Scientist: The target is a methyltransferase small domain-containing protein from a Poribacteria bacterium, possibly just one domain of it.

Target: MTSFYSVSNIGELYVPVECREAVFARARVKLFAHQDLRHLNRIFTHIRHGGVAVVEGQWERITDVMDYIQRHKQDLVQQSQREVKPRDRKESRGRSTNRALQEALARLVCWADADGILQVEPPLVLPYLLELAGEPPGANEGKPFLLSLTKIQQIQNALVDTYPIPALDASLVASENVLAPRSQETIECFQEALQYVRQDAPAIVADIGCGSGCLTLLARQELGEQVEIYASDLLPEAVATTNLNLQRLFTDSDAVHVMPPGDLFDPFPSHQFDAIIFNAPWVVARVRTRAELAIHDEKQETVKRFFSQVSDFLKPDGTVLLGYADASGPKAIESLEVVMAEAGFKVDTVFKRRVATHRSKGKWEQIRVYVLCRV

Starting 66-residue minibinder: MSKKERRIRQILQVLVINYFDWGLDLDIMLHMVERAAAKYGVPVEELIEELIRILVEEEERRRRRR

Structure prediction before any mutation:
């Protein structure tokens, strides 16, 4: 999900969702040309008072502005610190200062364009800009848009901070709005499930909610490069990120079809698939992220919708590879089993891994990948 | 020279400058070239040839300044 706002007569601004009100409603926008960048306190004061600073000029001078704000972050703290209980004052002050800093840096912005070029002196390349940030309105018309320095740094570091996937012997790019797999254990469970169904020689496979393309790539690896794989996701950024990872890793991916973004099966052709991959936690997380702007759905509703649709897309002897993160407790598993049975599926086998959710506190959850077949 | 051709040349020049000034990786440069080729409907081979030409010219320019 991307968030862009029209900023008066200046253009579209990409901002983090948590900063929306600070930028959106009442921000005064000021242009600071290269010669103005030496006036660090003037820029800082504008930002401290809630303004948006559009900065132009040499990148090094622009980073000097960011460094100045970071060094003076204590001056961003509001009087509301008085309302914090005395025993929590130091910890609360640290969290309040960090929040204030992030909100301030979100208002320090530069021009970029749809060719992946930051308009500073000299121009700076932002590799994979649209893949990682999404496409702003008017990008096809060549309109520039504004990015915060924190987003610029995230993009600059994306290729250094790629996400390793041992099962693929590769690293993947993931964007801010496209969740990387939290654990290798989920991927290991799917790898085992794919190896298990490989015996049936599946020819046409679907990946519902492909994210960064991890399971799409894994299916290609485990089932064979000739297997037709159809993949899509609700988020445009996920579809773009999957395409990026395919392009980065393979010169030939003709059998992999990344469909337009859409809900569940909506973007998929009316094929009868041999196998359907659906990792529920990743798909539910995406729905909730989008719904935070509109509606909150329960996890069970998304799983039920999947099962209400799946029979139209699955061969009679096809299989479903369903990922499910343990909701702690037998009630969640019982509820899932009821949904499966009501949809006409039985469990052939289950692959499981335990994943630490907080290693210092000894908390765990169980990752499951079910292999389902029709009754 | 068309608007499209001028834009492509600008993109290639920026890639080369980023290579020398900020260590832009060669594989990433080639990816950006392939993206530009697809976006603007130009054969990738033509853009690679032009990229190499600009890269050599820029290397010579920097050598002379030292």
């Amino acid at each position: 999900m991307t968030s862009f706002y029209s900023v008066s007569n200046i253009g579209e601004l990409y901002v983090p969702v948590e900063c929306r009100e600070a930028v959106f409603a009442r921000a005064r926008v000021k242009l600071f040309a290269h010669q103005d960048l030496r006036h660090l306190n003037r820029i800082f004061t504008h930002i401290r008072h809630g303004g948006v600073a559009v900065v132009e000029g040499q990148w090094e001078r622009i980073t000097d502005v960011m460094d100045y704000i970071q060094r003076h972050k204590q001056d961003l703290v509001q009087q509301s610190q008085r309302e914090v209980k005395p025993r929590d004052r130091k910890e609360s002050r640290g969290r309040s200062t960090n929040r204030a800093l992030q909100e301030a840096l979100a208002r320090l912005v530069c021009w970029a364009d749809a060719d992946g070029i930051l308009q500073v002196e000299p121009p700076l390349v932002l590799p994979y800009l649209l893949e990682l940030a999404g496409e702003p309105p008017g990008a096809n018309e060549g309109k520039p848009f504004l990015l915060s320095l924190t987003k610029i740094q995230q993009i600059q570091n994306a290729l250094v901070d790629t996400y390793p996937i041992p099962a693929l012997d590769a690293s993947l790019v993931a964007s801010e709005n496209v969740l990387a797999p939290r654990s290798q254990e989920t991927i290991e469970c799917f790898q085992e499930a794919l190896q298990y169904v490989r015996q049936d020689a599946p020819a046409i496979v679907a990946d519902i909610g492909c994210g960064s393309g991890c399971l799409t790539l894994l299916a290609r690896q485990e089932l064979g490069e000739q297997v037709e794989i159809y993949a899509s996701d609700l988020l445009p950024e996920a579809v773009a990120t999957t395409n990026l990872n395919l392009q980065r890793l393979f010169t030939d991916s003709d059998a992999v079809h990344v469909m337009p973004p859409g809900d569940l099966f909506d973007p998929f052709p009316s094929h009868q698939f041999d196998a359907i991959i659906f990792n529920a936690p990743w798909v539910v997380a995406r729905v909730r992220t989008r719904a935070e702007l509109a509606i909150h759905d329960e996890k069970q509703e998304t799983v039920k919708r999947f099962f209400s649709q799946v029979s139209d897309f699955l061969k009679p002897d096809g299989t479903v590879l369903l990922g499910y993160a343990d909701a702690s407790g037998p009630k969640a598993i019982e509820s899932l089993e009821v949904v499966m049975a009501e949809a006409g599926f039985k469990v052939d086998t289950v692959f499981k891994r335990r994943v630490a959710t907080h290693r210092s506190k000894g908390k765990w959850e169980q990752i499951r990948v079910y292999v389902l077949c029709r009754v | 020279m068309s608007k499209k051709e001028r834009r492509i040349r600008q993109i290639l020049q920026v890639l080369v400058i980023n290579y020398f000034d900020w260590g832009l990786d060669l594989d990433i440069m080639l990816h950006m070239v392939e993206r530009a080729a697809a976006k603007y409907g130009v054969p990738v081979e033509e853009l690679i040839e032009e990229l190499i030409r600009i890269l050599v010219e820029e290397e010579e320019r920097r050598r002379r300044r030292r």

Where does the binder sit?

Colleague: Along a target loop running from Val120 to Tyr128, flanked by acidic Asp113, Asp115 and Glu131. All structures and binding effects here are computed, not measured.

Scientist: Assume we introduce V14Q. Is binding predicted to drop?

Colleague: Yes, it's predicted to drop. Val14, in the binder's first helix, packs against target Ile117 and Pro123. Glutamine meets Val125 instead, the binder shifts, and its Asn18 loses a hydrogen bond to Pro123. This greasy patch probably prefers a nonpolar partner.

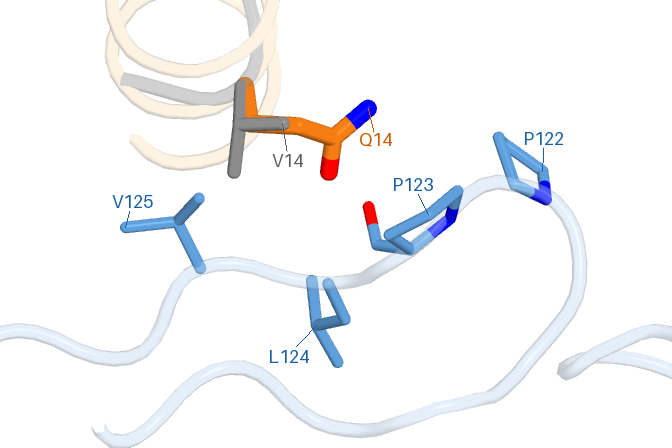
V14Q near target Pro123 and Val125, with the old binder laid onto the new pose, the old side chain gray, the new orange and target residues blue. These views use one predicted model apiece and draw its polar contacts as dashes; the description keeps to bonds found in a majority of the models.

Scientist: What's the verdict on R7D/W22L?

Colleague: Unfavourable, with weaker predicted binding. Binder Arg7 forms salt bridges with target Asp113 and Asp115, which aspartate cannot, and binder Tyr40 also loses Asp115. Leu22 keeps tryptophan's contact with target Leu124, so I suspect the charge reversal, though the substitutions aren't separated.

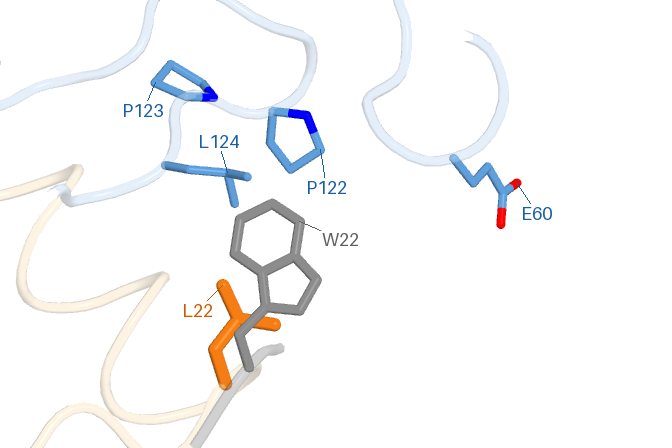
W22L beside target Pro122, Pro123 and Leu124.

Scientist: I'm worried M32A/Y40K might wreck binding. Should I be?

Colleague: Yes, binding is predicted to worsen. In the binder's second helix, alanine trades methionine's contact with target Val125 for Pro127, while lysine loses tyrosine's hydrogen bond to Asp115 and only grazes it. The binder shifts, and either substitution could be responsible.

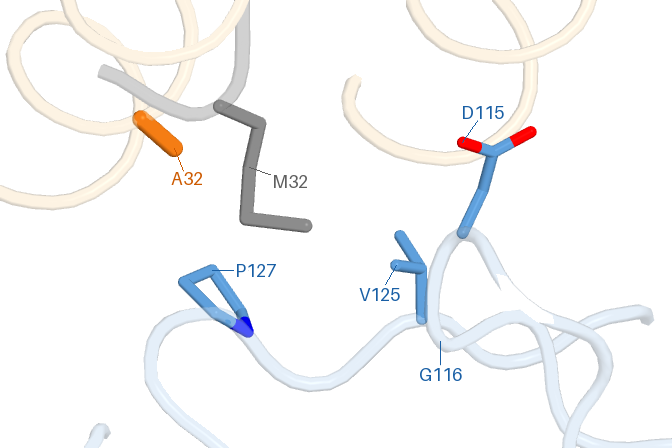
M32A with target Val125 and Pro127.

Scientist: Assess whether N18D damages binding.

Colleague: It does; predicted binding suffers badly, with no reliable placement for the binder. Its Asn18 hydrogen-bonds to the backbone of target Pro123 and Val125. Aspartate cannot donate hydrogen bonds and would put a charge against a nonpolar stretch, which probably explains the loss.

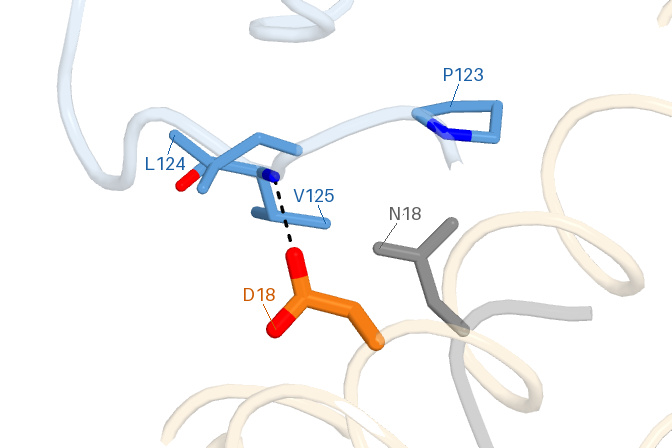
N18D beside target Pro123, Leu124 and Val125.

Scientist: Suppose we make R7E. Is binding predicted to drop?

Colleague: Yes, sharply, and no convincing bound arrangement emerges. Glutamate would replace the binder's salt bridges to target Asp113 and Asp115 with likely repulsion. The contacts don't explain why this fares worse than the design containing R7D.

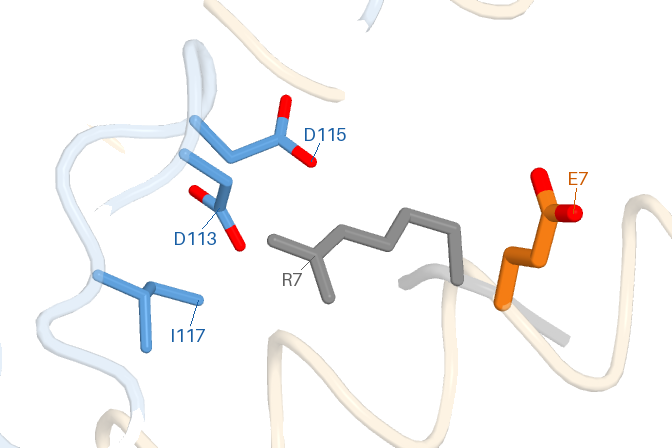
R7E with target Asp113, Asp115 and Ile117.

Scientist: What's your verdict on W22Y?

Colleague: Favourable: predicted binding improves, making this the incumbent, our best so far. Tryptophan rests on target Leu124. Tyrosine keeps that, reaches Trp59 and Pro122, and hydrogen-bonds to the Pro122 backbone. A ring bearing a hydroxyl seems to suit this spot, although binder Leu24 loses touch with Val125.

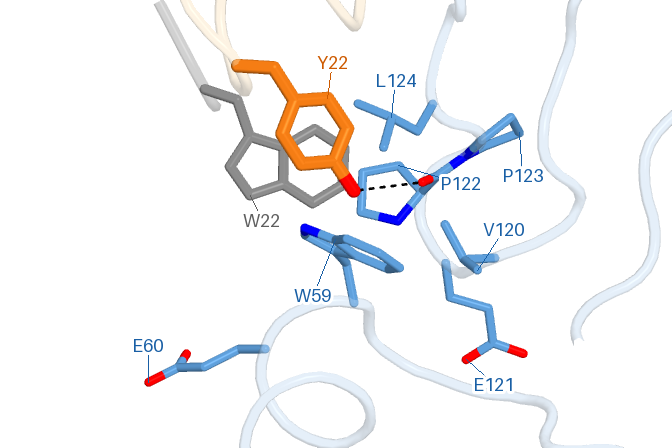
W22Y among target Trp59, Pro122 and Leu124.

Scientist: Should I worry about L15K/Y40K?

Colleague: Yes, binding is predicted to be much worse than the incumbent's, and the binder's position becomes uncertain. Its Leu15 covers target Val125, an awkward neighbour for a charge, and its Tyr40 hydrogen-bonds to Asp115. Both designs containing Y40K lose ground, but neither isolates it.

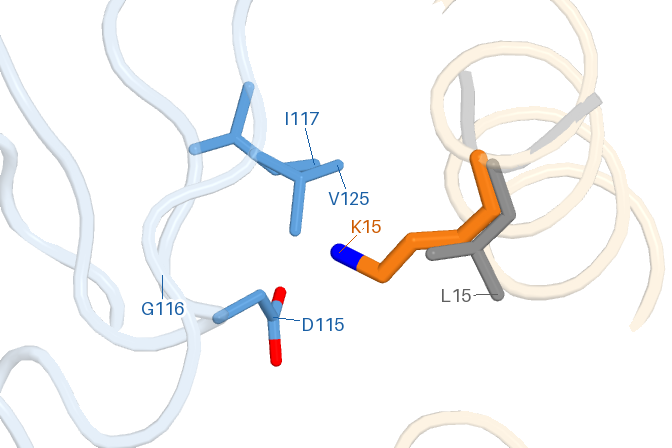
L15K near target Ile117 and Val125, with the variant laid onto the earlier design's pose.

Scientist: Does I28E/K39V damage binding?

Colleague: It doesn't; predicted binding is about level, so the incumbent stays. Glutamate lies against target Pro127 as isoleucine does, while valine gives up lysine's salt bridge to Asp115. Binder Leu24 regains Val125 and binder His31 hydrogen-bonds to Glu131, perhaps compensating.

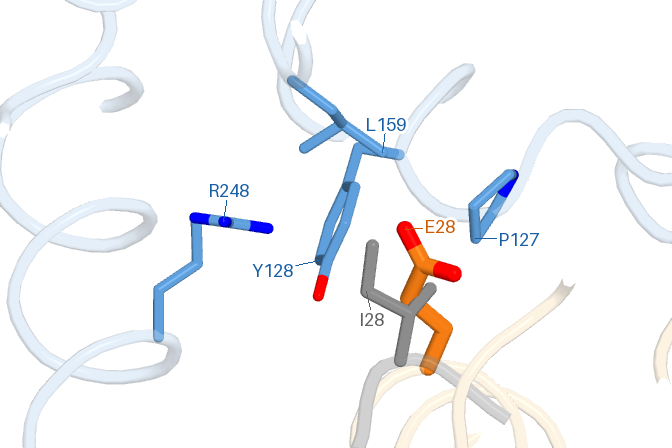
I28E near target Pro127 and Tyr128.

Scientist: Assume we introduce R7Q/Y22W. Is binding predicted to drop?

Colleague: Yes, steeply. Neutral glutamine holds neither target aspartate. Tryptophan still touches target Pro122 and Leu124 but loses Trp59 and the backbone hydrogen bond. Undoing the tyrosine gain probably adds to the cost of the missing salt bridges.

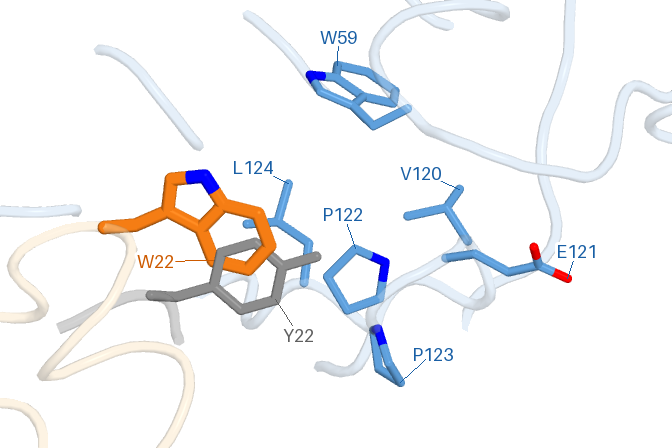
Y22W with target Trp59, Pro122 and Leu124.

Scientist: What's the verdict on D21E?

Colleague: Neutral. Predicted binding is essentially unchanged, and we keep aspartate. In the binder's first helix, it only brushes target Pro122. The longer glutamate settles against that residue, apparently to little benefit.

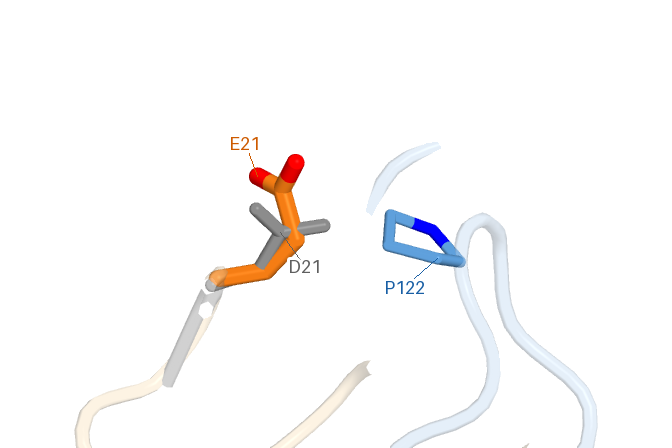
D21E beside target Pro122.

Scientist: I'm worried about R7T/R35Q. Should I be?

Colleague: Yes, binding is predicted to weaken. Threonine scarcely reaches target Asp115, and Gln35 makes a hydrogen bond to target Glu131 where arginine makes a salt bridge. Both remove positive charge facing acids, so either may contribute.

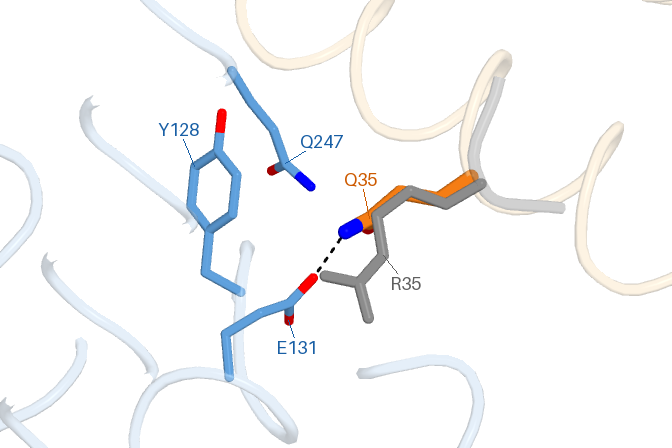
R35Q with target Tyr128, Glu131 and Gln247.

Scientist: Assess whether I28P harms binding.

Colleague: It doesn't; predicted binding improves, giving a new incumbent. Proline keeps isoleucine's contact with target Pro127. Binder Leu24 now meets Val125 and Pro127, and binder His31 hydrogen-bonds to Glu131. Similar gains accompany I28E/K39V, so they may not be the whole explanation. Proline might also favourably stiffen the beginning of the second helix.

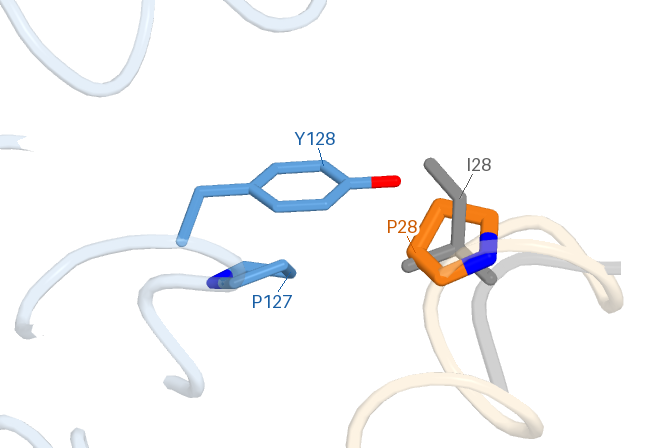
I28P beside target Pro127 and Tyr128.

Scientist: Suppose we add D21E to this incumbent. Is binding predicted to drop?

Colleague: No, it's predicted to stay level, and aspartate remains. This time glutamate makes no lasting target contact, suggesting that the binder's slight touch on Pro122 here matters little.

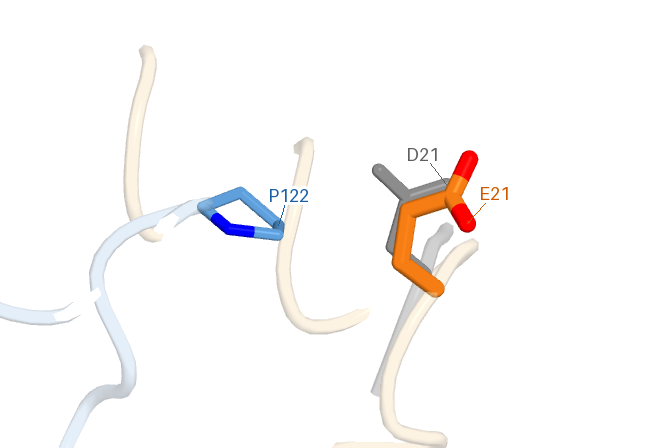
D21E near target Pro122.

Scientist: What's the verdict on H31F/E34R?

Colleague: Favourable: predicted binding improves, and both substitutions are kept. Histidine touches target Tyr128 and hydrogen-bonds to Glu131. Phenylalanine loses that bond but nestles among Pro127, Tyr128, Glu131, Leu244, Gln247 and Arg248. Glu34 has no stable partner, while arginine skims target Gln247, Arg248 and Thr251. The ring's broader packing is the likelier cause, though neither substitution appears alone.

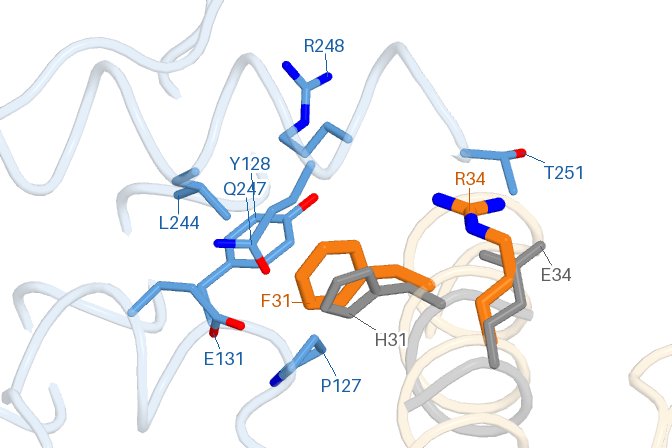
H31F/E34R among target Pro127, Tyr128, Glu131, Leu244, Gln247, Arg248 and Thr251.

Scientist: Which design is best overall?

Colleague: The one carrying W22Y/I28P/H31F/E34R, with a confidently modelled interface and far better predicted binding than the start.

Its sequence: MSKKERRIRQILQVLVINYFDYGLDLDPMLFMVRRAAAKYGVPVEELIEELIRILVEEEERRRRRR

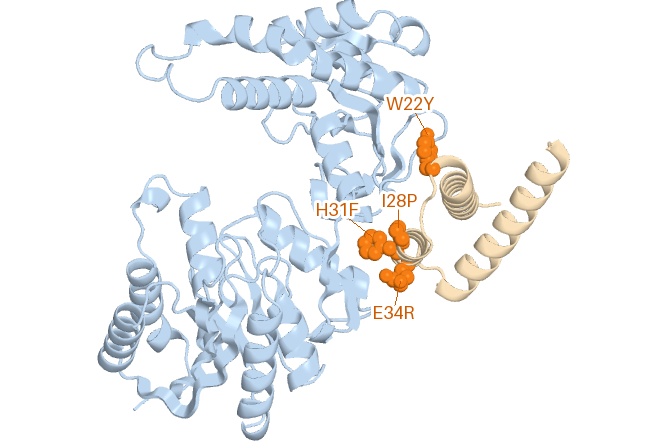
The final complex, with the target pale blue, the binder pale orange and side chains that differ from the start as orange spheres.

Scientist: So what does this target want from a binder?

Colleague: The predictions favour Arg7 facing target Asp113 and Asp115, Asn18 bonding to the loop's backbone, and Tyr22 bonding to the backbone of Pro122. They favour nonpolar Val14 over Ile117 and Pro123, and Pro28 against Pro127. With less certainty, because the substitutions come paired, they favour Phe31 reaching toward Leu244, nonpolar Leu15 and Met32 over Val125, Arg35 at Glu131 and Tyr40 at Asp115.

Binder position 21 accepts either acid, and Lys39 seems dispensable, at least alongside I28E. The predictions argue against acids at binder positions 7 and 18, losing the positive charge at 7, and polar side chains at 14 and probably 15.